# Nanobody substitutions against a CPCC domain protein

The target is a cysteine-rich CPCC domain-containing protein from Bacillaceae.

Target sequence: MNEKLFTCPCCGYKTLEERYNYETCLICKWMDDDIQEDFPDLKGGANEESLREAQKNFKEIGKCSKLLLHRESAPISQYEKDKDWKSLEQE

Starting nanobody, numbered sequentially along the chain: QLQLVESGGGLVQAGGSMRLSCAASGSISDYLMGWHRQAPGKQRELVAAISPDGTAYDDSVKGRFTISRDNTKNTVYLQMNSLKVEDTAVYYCARYLGGSPRRRYWGQGTQVTVSS

All structures and binding outcomes described here are computed, not measured.

Step 1. What does R102P in the binder's CDR3 do? Result: It comes out behind in the prediction. Binder R102 has no stable target contact, so lost contacts do not explain this. The starting design remains the reference, meaning the best design so far, on which each step builds and against which it is compared.

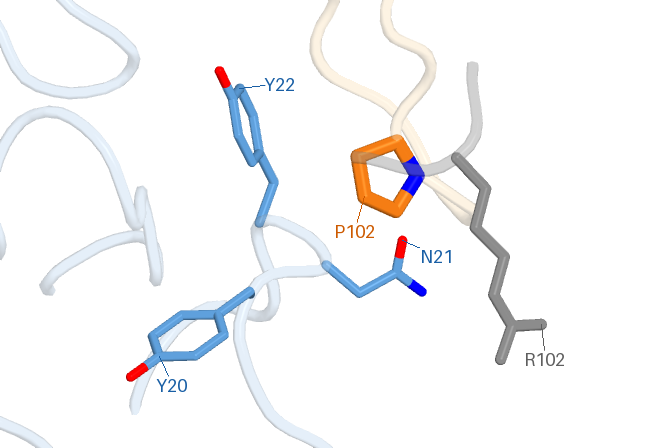
R102P near target Y20, N21 and Y22, with the old side chain gray, the new one orange and target residues blue. Throughout, dashed lines are the polar contacts of just the one model drawn; only those that persist from model to model count as bonds in the text.

Step 2. How do S51Y in CDR2 and L97R in CDR3 fare together? Result: They are expected to reduce affinity sharply and are dropped. Binder S51 hydrogen-bonds to the backbone of target K43 and rests against G44, while binder L97 only grazes target Y22. The variant cannot be placed reliably on the target. Tyrosine may be too bulky so near the target backbone, though neither substitution is tested alone.

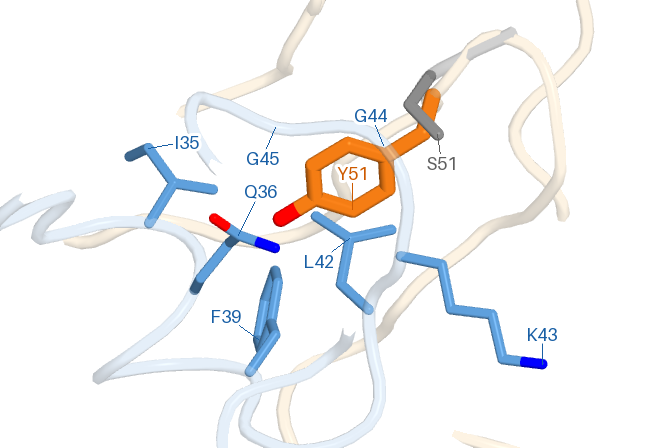
S51Y with target L42, K43 and G44.

Step 3. What follows from A56G in CDR2? Result: The variant comes out ahead in the prediction and becomes the reference. The alanine methyl lies against target F39 and L42, which glycine only brushes. Reduced contact does not explain the gain; extra backbone freedom may help CDR2 settle.

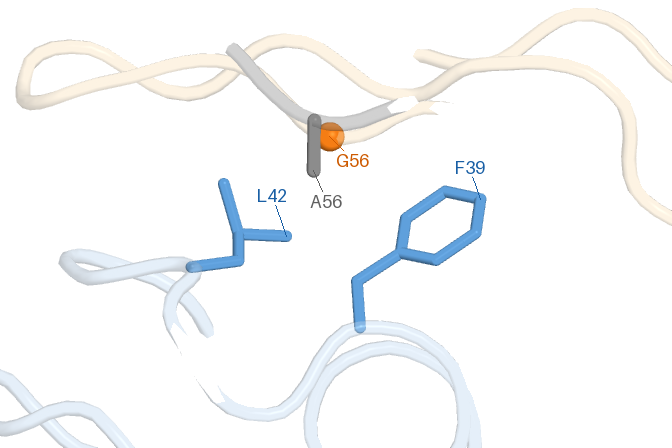
A56G beside target F39 and L42.

Step 4. Does R103S in CDR3 make a difference? Result: The prediction is essentially level, and the reference stands. Neither arginine nor serine holds a lasting target contact, which suggests that this positive charge contributes little.

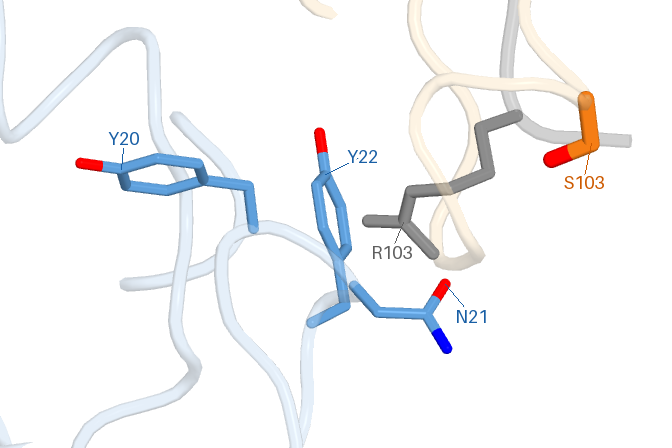
R103S with target Y20, N21 and Y22.

Step 5. What happens with G54Y in CDR2 plus L97V in CDR3? Result: The pair falls far behind in the prediction and is set aside. In the reference, binder G54 skims target L42 and K43, and binder L97 skims target Y22. The variant gives no dependable complex, and these faint contacts do not reveal which substitution is responsible.

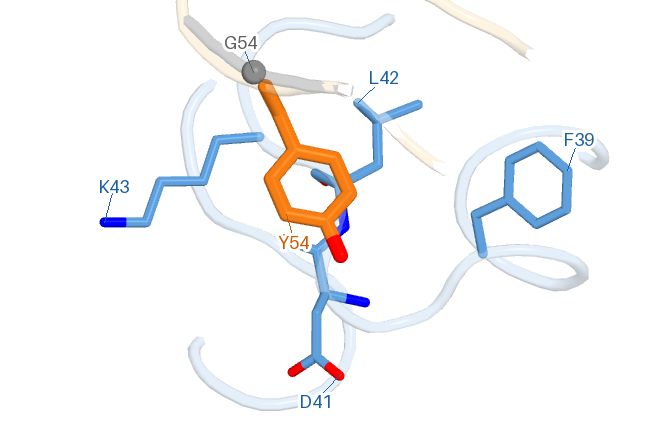
G54Y near target F39, L42 and K43.

Step 6. How does the binder respond to G56D and D58Y in CDR2 with Y96W in CDR3? Result: A large reduction in affinity is expected, so none is kept. Binder G56 lightly touches target F39 and L42, binder D58 grazes target F39, and binder Y96 presses against target I35. The variant's placement is uncertain. A charge beside hydrophobic residues or a larger ring could each be costly, but their effects cannot be separated.

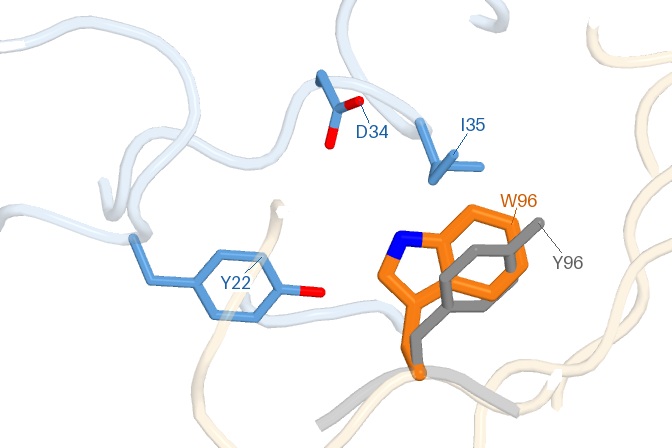
Y96W with target Y22, D34 and I35.

Step 7. What does G54F in CDR2 do alone? Result: It comes out far behind in the prediction, and glycine stays. Light contact with target L42 and K43 gives way to a complex that cannot be modelled confidently. Together with step 5, this suggests that the loop lacks room for a ring here, or needs a backbone shape that glycine adopts easily.

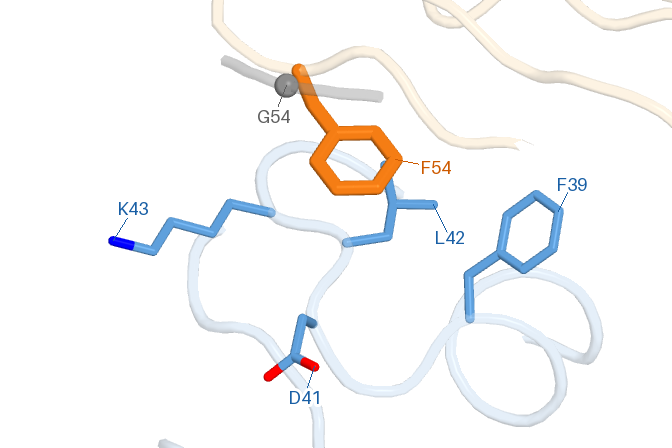
G54F near target F39, L42 and K43.

Step 8. What is the effect of Y96V in CDR3? Result: Affinity is expected to fall steeply, so tyrosine is retained. Its ring covers target I35, whereas the valine variant finds no reliable binding position. Valine is hydrophobic but probably too short to replace that broad face.

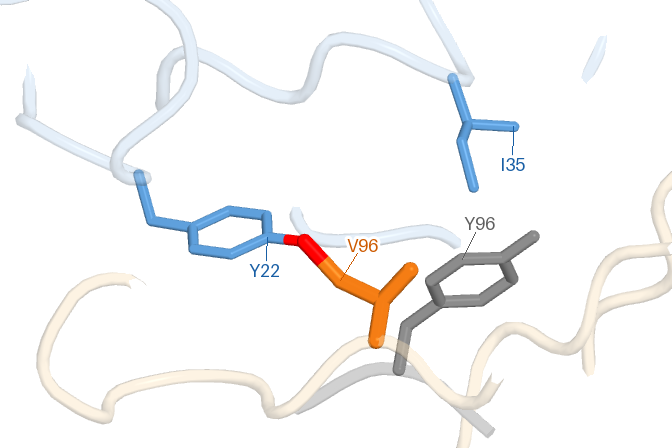
Y96V beside target Y22 and I35.

Step 9. Where do L97E and R103A, both in CDR3, leave the design? Result: It lands far behind in the prediction, and the reference is unchanged. Binder L97 hardly reaches target Y22, binder R103 has no steady partner, and the variant has no trustworthy placement. The tolerance of R103S casts some suspicion on L97E, but the contacts offer no explanation.

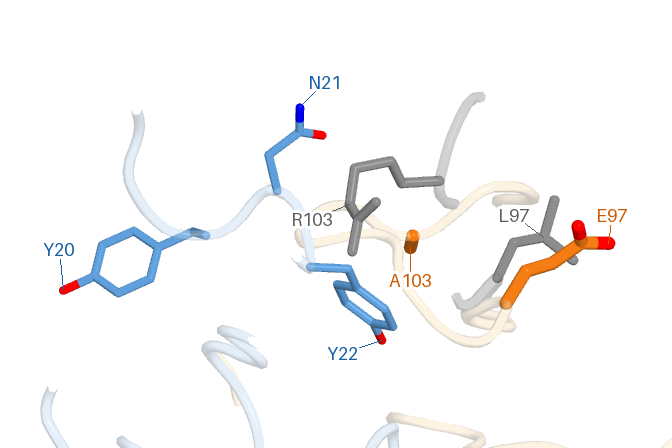
L97E and R103A with target Y20, N21 and Y22.

Step 10. What comes of combining L32V in CDR1, A49L in CDR2 and Y96W in CDR3? Result: The trio is expected to reduce affinity greatly and is discarded. Binder L32 and Y96 both lean on target I35, and binder A49 meets target F39. No convincing complex emerges for the variant. Resizing three side chains may spoil the fit to this hydrophobic patch.

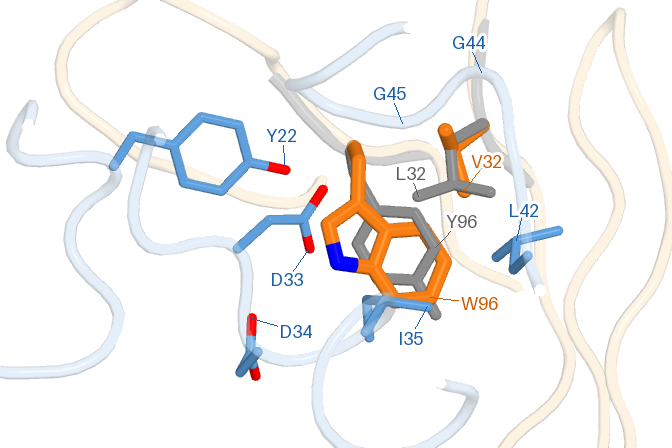
L32V and Y96W around target D34, I35 and L42.

Step 11. How about T55F in CDR2 with Y96M and R103Q in CDR3? Result: The prediction puts them far behind, and none carries forward. Binder T55 brushes target L42, binder Y96 rests on target I35, and binder R103 lacks a stable contact. The new contacts are uncertain. Given step 8, losing the tyrosine is a plausible cause, though the other substitutions may contribute.

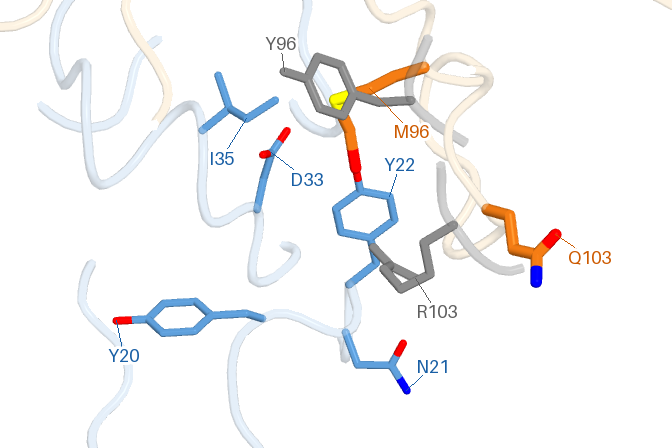
Y96M and R103Q with target N21, Y22 and I35.

Step 12. What do L32W in CDR1 and L97F in CDR3 bring? Result: Much lower affinity is expected, so both leucines stay. Binder L32 sits against target I35, and binder L97 just reaches target Y22. The variant cannot be positioned with confidence. Tryptophan might crowd target I35, but its effect is not isolated.

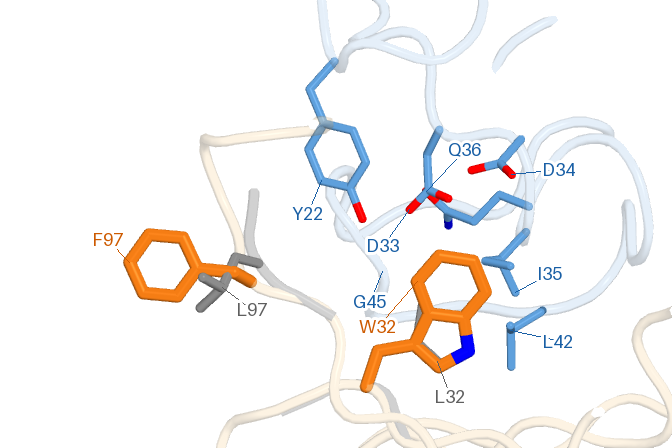
L32W and L97F near target Y22, I35 and L42.

Step 13. How do Y57I in CDR2 and G98Y in CDR3 compare with the reference? Result: They come out ahead in the prediction, and both are adopted. Binder position 57 grazes target F39 before and after. At binder position 98, glycine scarcely meets target Y22, whereas tyrosine lies against Y22, G45 and A46. A like-charge approach between binder D53 and target E48 also disappears. The added packing plausibly helps, though the gain belongs to the pair.

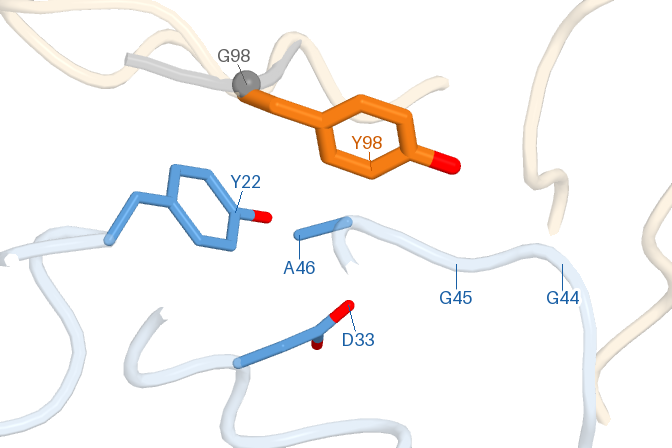
G98Y with target Y22, G45 and A46.

Step 14. What happens when CDR2 takes D53S and T55F? Result: Predicted affinity is about the same, and neither is kept. Binder D53 rests against target K43 and G44, which serine only skims. Threonine and phenylalanine alike make marginal contact with target L42. Both positions appear tolerant, unless opposing effects cancel.

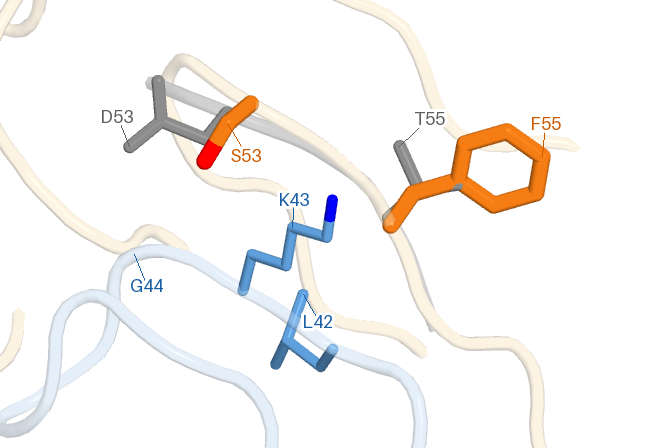
D53S and T55F beside target L42, K43 and G44.

Step 15. What does L97D in CDR3 do? Result: It is expected to enhance affinity and joins the reference. Both side chains make only faint contact with target Y22, and binder D53 again approaches the like-charged target E48, so these contacts do not explain the gain. An effect on loop shape is possible. Negative charge at binder position 97 is therefore too simple an explanation for step 9.

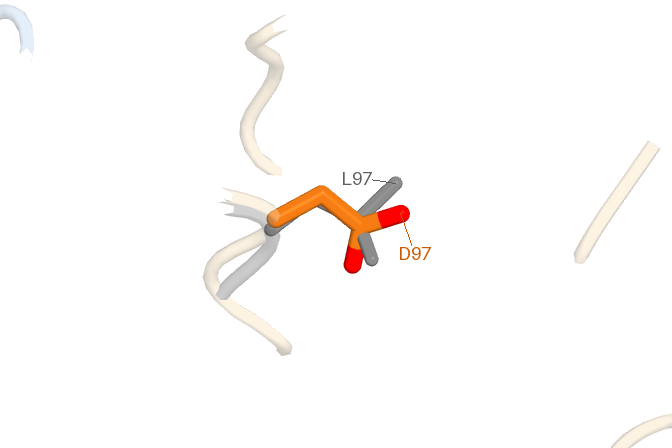
L97D, with no target residue near enough to be drawn.

Step 16. How do S51Y and D53N in CDR2 fare with Y98F in CDR3? Result: They trail far behind in the prediction and are dropped. In the reference, binder S51 and Y98 hydrogen-bond to the backbone of target K43 and G45, respectively, while binder D53 lies against target K43 and G44. The variant has no reliable placement. S51Y also appears in step 2, making crowding there a reasonable but unproven cause.

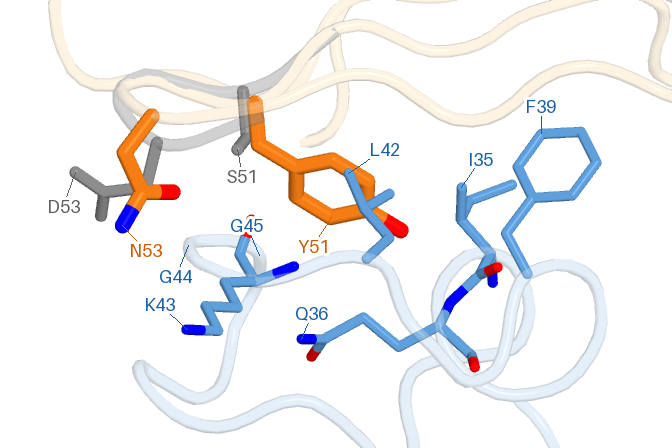
S51Y and D53N with target K43, G44 and G45.

Step 17. What follows from L32M in CDR1, D53G in CDR2 and R102P in CDR3? Result: Together they are expected to enhance affinity, and all are kept. Binder M32 preserves contact with target I35 and trades G45 for L42. Binder G53 gives up most packing against target K43 and G44 but removes the charge near E48, possibly easing repulsion. Binder R102 by now lies against target N21 and Y22; proline keeps that packing but loses a hydrogen bond to the N21 backbone. Binder Y98 also loses its bond to target G45. R102P alone falls behind in step 1, so either its surroundings now suit it or the other substitutions outweigh its cost.

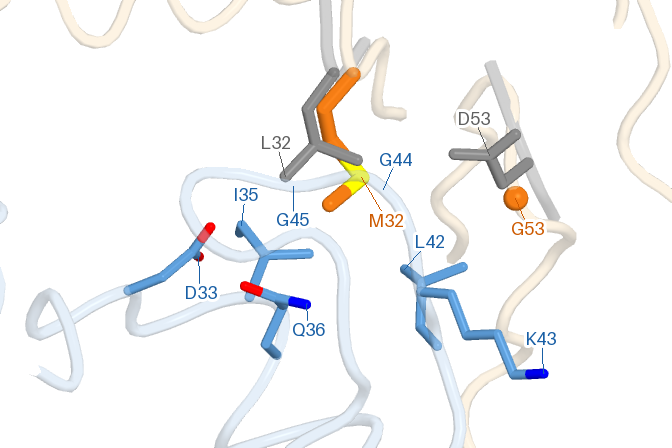
L32M and D53G near target I35, L42, K43 and G44.

The best design overall is that of step 17, far ahead of the start in the prediction and with a confidently modelled interface. It carries L32M, D53G, A56G, Y57I, L97D, G98Y and R102P.

Final sequence: QLQLVESGGGLVQAGGSMRLSCAASGSISDYMMGWHRQAPGKQRELVAAISPGGTGIDDSVKGRFTISRDNTKNTVYLQMNSLKVEDTAVYYCARYDYGSPPRRYWGQGTQVTVSS

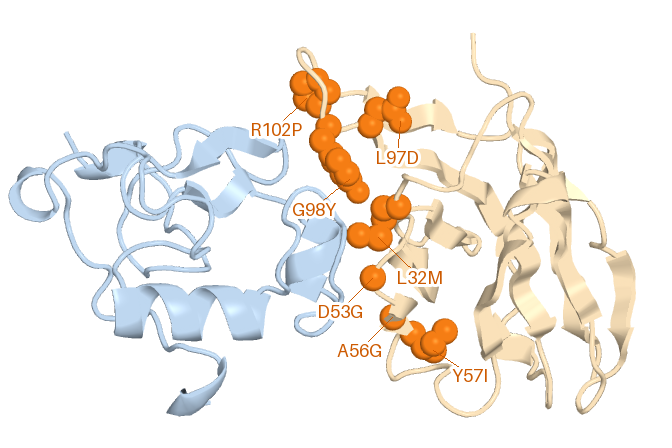
The whole final complex, with the target pale blue, the binder pale orange and side chains that differ from the start as orange spheres.

The predictions favor a binder that covers target I35, F39 and L42 with well-fitted hydrophobic groups: a flexible M32, framework L46, a small A49 and the ring of Y96. A small polar side chain, binder S51, hydrogen-bonds to the target K43 backbone. In CDR3, aromatic Y98 covers target Y22, G45 and A46, and binder P102 meets target N21 and Y22. Binder R104, never varied here, supplies a salt bridge to target D34 and hydrogen bonds to target Y22 and the Y20 backbone.

Around these contacts, the predictions favor glycine at binder positions 54 and 56, aspartate at 97 and perhaps no negative charge at 53. They argue against a ring at 54 or valine at 96. With less certainty, since the evidence comes from combinations, they also disfavor other replacements of Y96, tyrosine at 51, leucine at 49, aspartate at 56, and valine or tryptophan at 32.